# Nanobody mutations against a Synechococcus nucleotidyltransferase domain

A tyrosine on a strand near the C terminus was the only aromatic residue at this binding site, which also took in leucines and glutamates on nearby helices. The target was a nucleotidyltransferase domain-containing protein from Synechococcus, and the binder was a nanobody. All structures and binding outcomes here were computed, and none was measured.

Target sequence: MSQDIAYKKSNKITPWAVTEAKIAQVLERLLLDGSSAKIIIFGSAVRGELQFANDLDLMVIEKNISNRYQEIIRLRKLLSDVLIPIDLVVTTEESFSERSLIPGTIEYQAALQGRVLYEAS

Starting nanobody: QVQLQESGGGLVQAGGSLRLSCAASAATSVFALMGWYRQAPGKERAAAAAALNGGPGTAADSVKGRFTISRDNAKNTVYLQMNSLKPEDTAVYYCAAFEISDDFRNYWGQGTQVTVSS

Backbone model:
């Protein structure tokens, strides 16, 4: 049984809730890593109060990616000890600029509903 | 709105030390993350160190063991202690503050020049 049901309608913050402190940890790791050109959070965490979201939808946009699957693995390891569920999307600036204009894409959702945590110059 | 002012830069010989300071015009306890970025000539701006509010701080791998960030929220100031400086550390150093709230605002200082002579 999901513990989310046990916490419904409560003022309590669940142990797995997305918090400002945990988002700050994600941002710290990505900024010190230095590969991110732009970092966006989106989905339920930005549509409502952060403490009621049960996962973090995270888009990391990089200038270049030589192997997307290897980059996803690398970034998941980088973030592995931040104790929240992270739905990670990794893409390039070029792909994001094109696909964020196409309704139905994840890039479109991130651009429309997301909040930019960081953007390099 | 929020202003960040760096100081402490200058010319130093390789192997030397400098301490940068960044004074904020607002209470620094409101920033979930603060950090130091640097931009060397012809290079992209890159993080050198960052500190969570209430955290010990973390340096980027390129300067780990040589640079230490610290925050003093009582003085609304963040510091970068730079030891064992190398010519490749020559850059303009910028203070940054990150507000993680409904607005997700980023604030940047004007920069302070650090030049490390060989």

Numbering runs sequentially along each chain. Each candidate was made by mutating the working design, the best nanobody up to that point, and was compared with it.

## Candidate 1

Lysine in place of Arg105 was predicted to leave the binder about equally potent. Neither side chain at this CDR3 position made steady contact with the target, and the charge was conserved. Arg105 stayed.

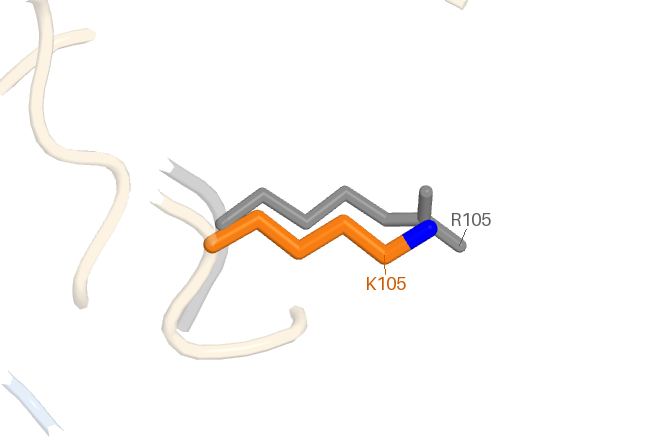
Lysine in place of Arg105, with no target residue near enough to draw; close-ups show old side chains gray, new ones orange and target residues blue. These views use one predicted model apiece and draw its polar contacts as dashes; the description keeps to bonds found in a majority of the models.

## Candidate 2

With tyrosine in place of Thr58, the variant performed worse in the prediction. This CDR2 threonine had packed against the target's Leu32, whereas the larger ring lay against the target's Glu28. Trading away a nonpolar partner may have outweighed a new contact between binder Ala47 and target Leu31. Thr58 stayed.

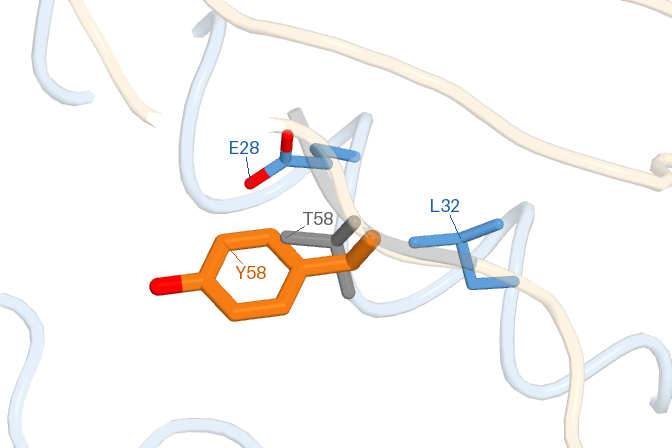
Tyrosine in place of Thr58, with target Glu28 and Leu32.

## Candidate 3

Proline in place of Asp102 and threonine in place of Asn106, both in CDR3, produced tighter predicted binding. Position 102 still only grazed the target's Arg115, and position 106 kept its hydrogen bond to the backbone of target Leu117. Binder Ala32 and Ala47 gained contacts with target Glu20 and Leu31 respectively, while binder Ile100 left target Ala24. Proline may have stiffened the loop, but neither mutation was tested alone. Both entered the working design.

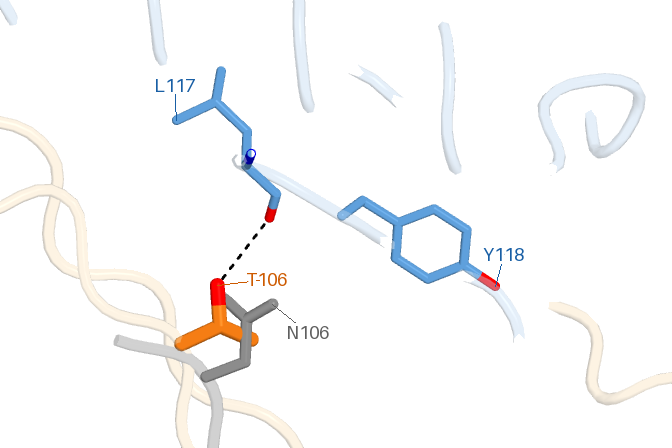
Threonine in place of Asn106, with target Leu117 and Tyr118.

## Candidate 4

With aspartate in place of Ser101, the modelled complex bound less tightly. The CDR3 serine had brushed the target's Glu20 and Leu50. Aspartate pressed a negative charge against that glutamate, so repulsion was the likely cost. Ser101 stayed.

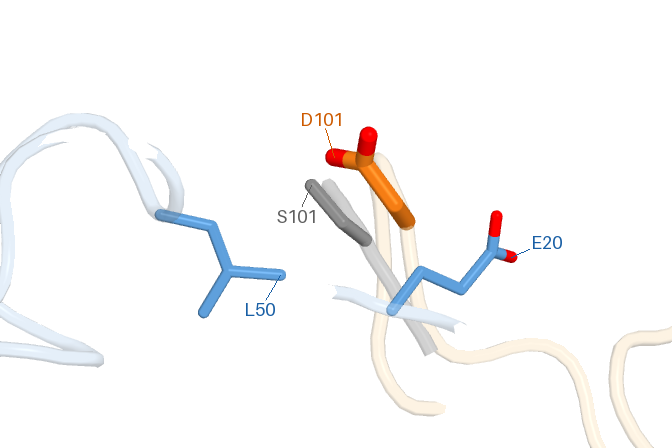
Aspartate in place of Ser101, with target Glu20 and Leu50.

## Candidate 5

Lysine in place of Ile100 and serine in place of Pro102 were expected to make the binder far less potent. Ile100 had packed against Glu20 and Ile23 on a target helix, but the variant could not be placed reliably. Lost nonpolar packing or a looser CDR3 could have been responsible. Neither mutation was kept.

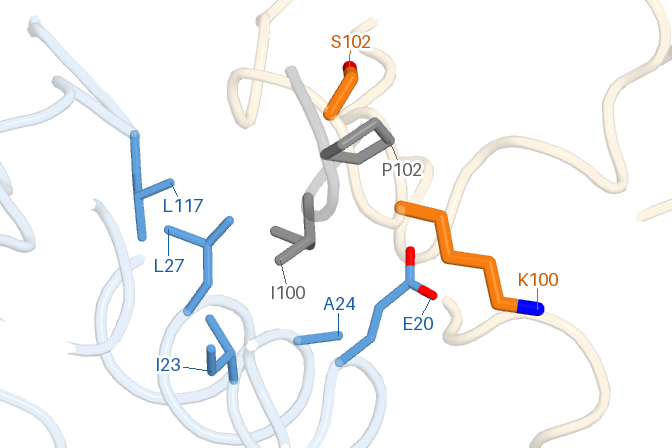
Lysine in place of Ile100 and serine in place of Pro102, overlaid on the earlier pose, with target Glu20, Ile23, Ala24, Leu27 and Leu117.

## Candidate 6

With leucine in place of Ala51 and phenylalanine in place of Leu52, the variant performed far worse computationally. Position 51 still skimmed the target's Glu28, and position 52 still lay against the target's Ala24, Gln25 and Glu28. These unchanged contacts did not explain the drop, although the added bulk may have crowded CDR2. Both were discarded.

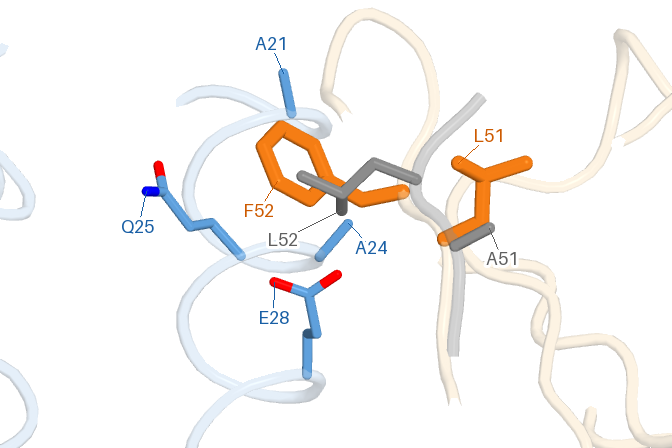
Leucine in place of Ala51 and phenylalanine in place of Leu52, with target Ala21, Ala24, Gln25 and Glu28.

## Candidate 7

Asparagine in place of Leu52 and methionine in place of Phe98 produced much weaker predicted binding. Leu52 had covered part of a target helix, and Phe98, in CDR3, had rested on the target's Leu27 and Leu31. With both patches altered, no dependable pose emerged to show which mattered more. Neither mutation was kept.

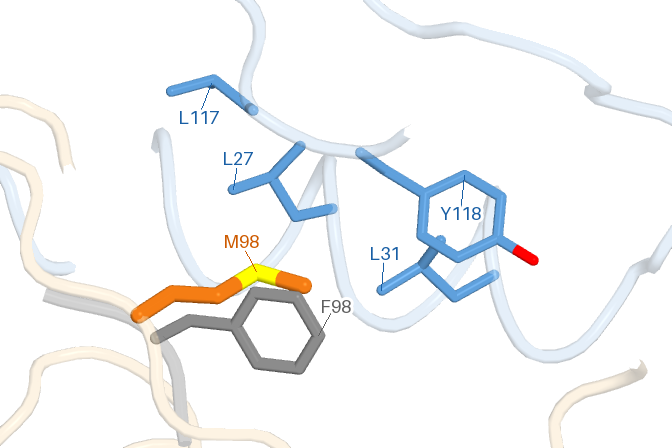
Methionine in place of Phe98, with target Leu27, Leu31, Leu117 and Tyr118.

## Candidate 8

With phenylalanine in place of Ala51 and leucine in place of Phe104, the complex was predicted to bind far less tightly. The CDR3 ring had packed against the target's Ile41, Arg115 and Leu117. The variant's pose was uncertain, leaving both loss of that ring and crowding at position 51 as possible causes. Both were rejected.

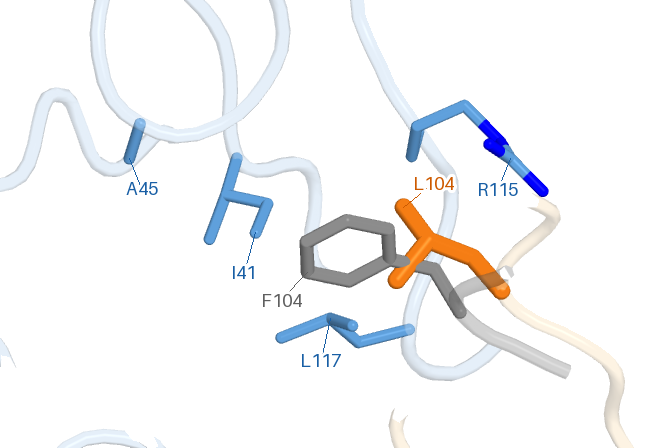
Leucine in place of Phe104, overlaid on the earlier pose, with target Ile41, Ala45, Arg115 and Leu117.

## Candidate 9

Glutamine in place of Leu52 and methionine in place of Phe98 rendered the binder far less potent in the model. Glutamine hydrogen-bonded to the target's Glu28, but methionine only grazed the target's Leu27 and Leu117. The pose shifted, parting binder Ala32 from target Glu20 and binder Ala50 from target Leu32. The new bond apparently could not make up for the lost packing, and the working design stood.

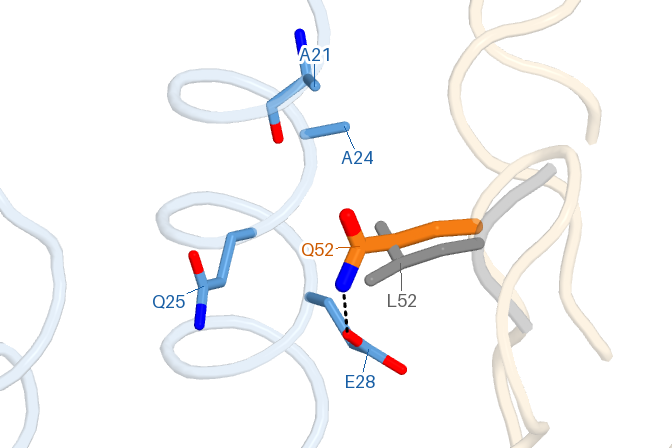
Glutamine in place of Leu52, with target Ala21, Ala24, Gln25 and Glu28.

## Candidate 10

With isoleucine in place of Phe98, the variant was predicted to perform better. The smaller side chain kept target Leu27 but released Leu31, and binder Phe104 left target Ile41 and Leu117. Meanwhile, Arg45 in the binder's framework gained backbone-mediated hydrogen bonds with the target's Tyr118 and Glu119 and packed against its Ala120. Removing the ring may have let the framework settle against this strand. Ile98 was carried forward.

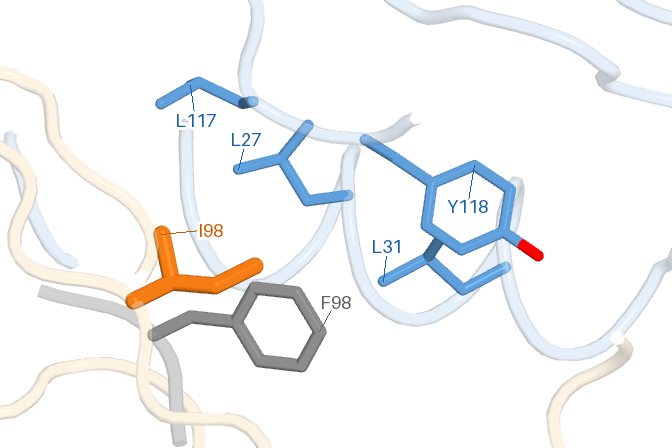
Isoleucine in place of Phe98, with target Leu27, Leu31, Leu117 and Tyr118.

## Candidate 11

Leucine in place of Met34 and glycine in place of Asp103 produced tighter computed binding. Position 34, in CDR1, had no steady target contact before or after, and position 103, in CDR3, still just brushed the target's Arg115. Binder Phe104 lost contact with target Ala45. The contacts did not account for the gain, which may have come from internal packing or loop shape. Both mutations joined the working design.

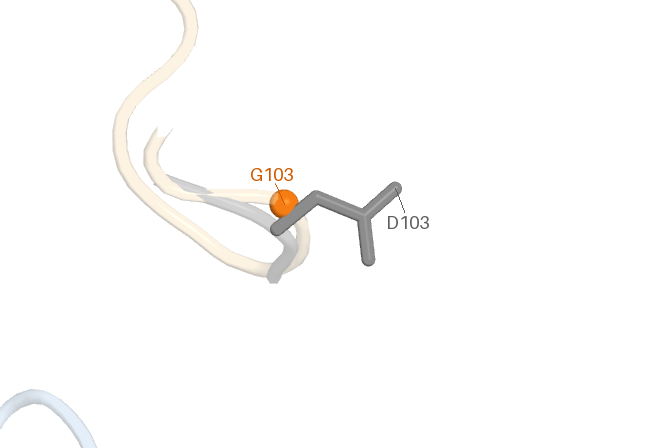
Glycine in place of Asp103, with no target residue near enough to draw.

## Candidate 12

With asparagine in place of Leu33 and glutamate in place of Gly103, the modelled complex bound far less tightly. Leu33, in CDR1, had packed against the target's Leu27 and Glu28, whereas neither new residue made steady contact. The pose moved, separating binder Ala47 from target Leu32 and binder Leu52 from target Gln25. Loss of a nonpolar anchor was plausible, though the glutamate may have contributed. Both were dropped.

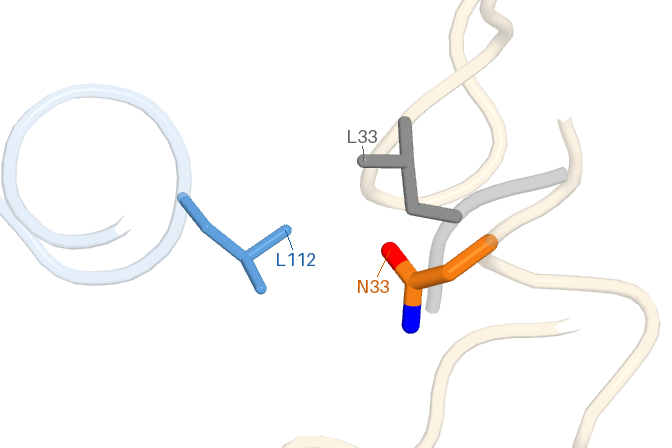
Asparagine in place of Leu33, with the old binder overlaid on the new pose and target Leu112 drawn.

## Candidate 13

Threonine in place of Ser101 and isoleucine in place of Phe104 were predicted to make the binder much less potent. Threonine left the target's Leu50 and hydrogen-bonded to its Glu20. Position 104 kept target Arg115 but exchanged Val46 for Ile41 and Leu117. Binder Arg45 lost its hydrogen bonds to target residues 118–120, which probably outweighed the new contacts. Neither mutation was kept.

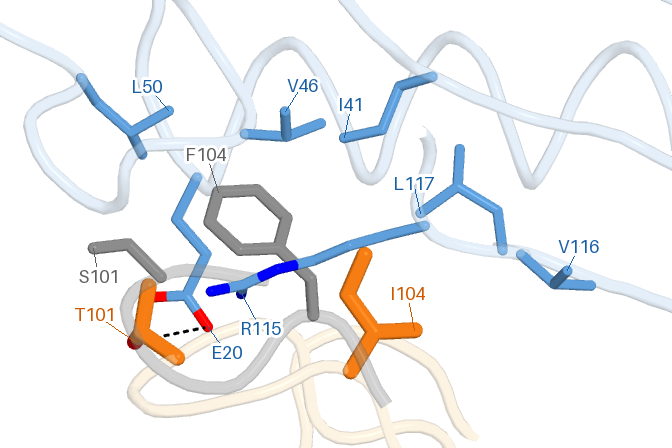
Threonine in place of Ser101 and isoleucine in place of Phe104, with target Glu20, Ile41, Val46, Leu50, Arg115, Val116 and Leu117.

## Candidate 14

With arginine in place of Thr58 and phenylalanine in place of Ile98, the variant performed worse in the prediction. Thr58 by then hydrogen-bonded to the target's Glu28. Arginine made a salt bridge there but also approached the target's like-charged Arg29. The restored ring packed against target Leu27 and Leu31, which Ile98 now only grazed, yet it reversed an earlier gain. Either mutation could have been costly, and both were discarded.

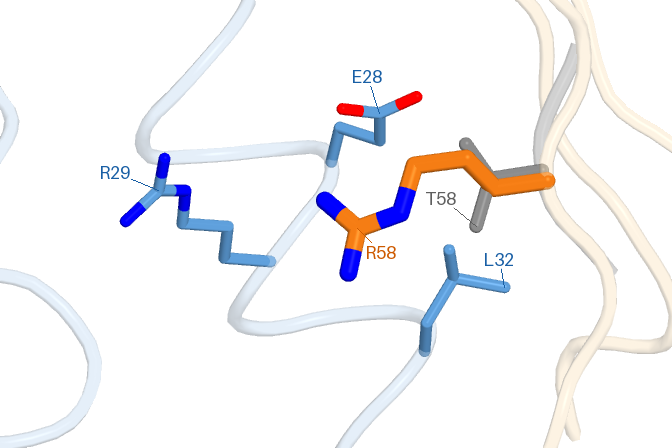
Arginine in place of Thr58, with target Glu28, Arg29 and Leu32.

## Candidate 15

Proline in place of Phe104 produced far weaker predicted binding. Phenylalanine had reached the target's Val46 and Arg115, while proline lay along the strand at Arg115, Val116 and Leu117. Binder Arg45 lost its hydrogen bonds with target Tyr118 and Glu119, and binder Tyr37 left target Leu31. Losing the ring or constraining the loop may have unseated the framework. Phe104 stayed.

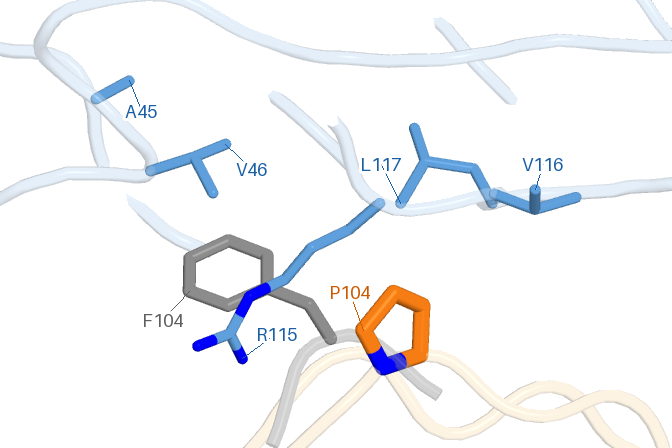
Proline in place of Phe104, with target Ala45, Val46, Arg115, Val116 and Leu117.

## Candidate 16

With tryptophan in place of Arg105 and glutamine in place of Thr106, the complex was expected to bind far less tightly. Tryptophan found no steady partner, and the longer glutamine lost threonine's hydrogen bond to the backbone of target Leu117. Binder Arg45 and Tyr37 gave up the same contacts as in candidate 15, suggesting a looser hold on the strand. Both mutations were rejected.

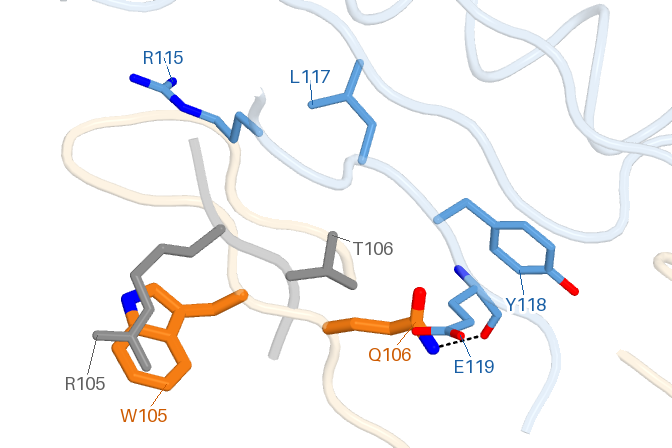
Tryptophan in place of Arg105 and glutamine in place of Thr106, with target Arg115, Leu117, Tyr118 and Glu119.

## What the predictions favored

Candidate 11 was the best design overall, carrying Leu34, Ile98, Pro102, Gly103 and Thr106. Its interface was modelled with confidence, and its predicted binding was far better than that of the starting nanobody.

Final nanobody: QVQLQESGGGLVQAGGSLRLSCAASAATSVFALLGWYRQAPGKERAAAAAALNGGPGTAADSVKGRFTISRDNAKNTVYLQMNSLKPEDTAVYYCAAIEISPGFRTYWGQGTQVTVSS

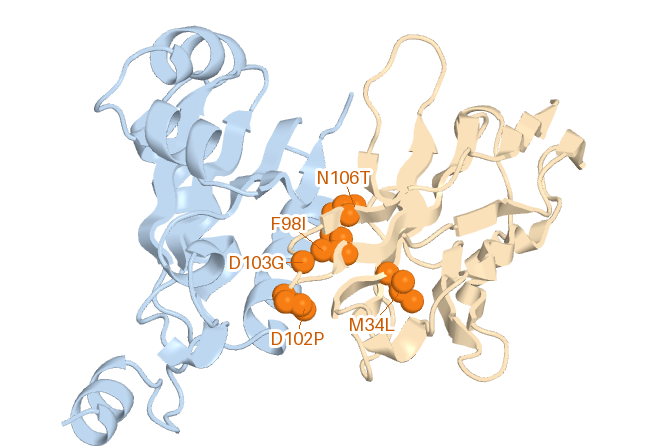
The final complex, with the target pale blue, the binder pale orange and side chains that differ from the start as orange spheres.

On the target's helix from Glu20 to Leu32, the predictions favored nonpolar cover from binder Leu33, Ala47, Ala50, Leu52 and Ile100. Threonine suited binder position 58, packing against target Leu32 while hydrogen-bonding to Glu28. At binder position 98, isoleucine was preferred to phenylalanine despite touching less.

Along the target's strand, they favored backbone hydrogen bonds from binder Arg45 and a short polar residue at 106. Binder Tyr37 and Trp108 packed against target Tyr118, binder Phe104 reached target Val46 and Arg115, and binder Glu44 formed a salt bridge with target Lys63.

The clearest things to avoid in the binder, each tested alone, were aspartate at 101 beside target Glu20, tyrosine at 58 and proline at 104. Paired mutations also argued, less directly, against polar residues at 33, 52 or 100, extra bulk at 51 and aliphatic replacements for Phe104.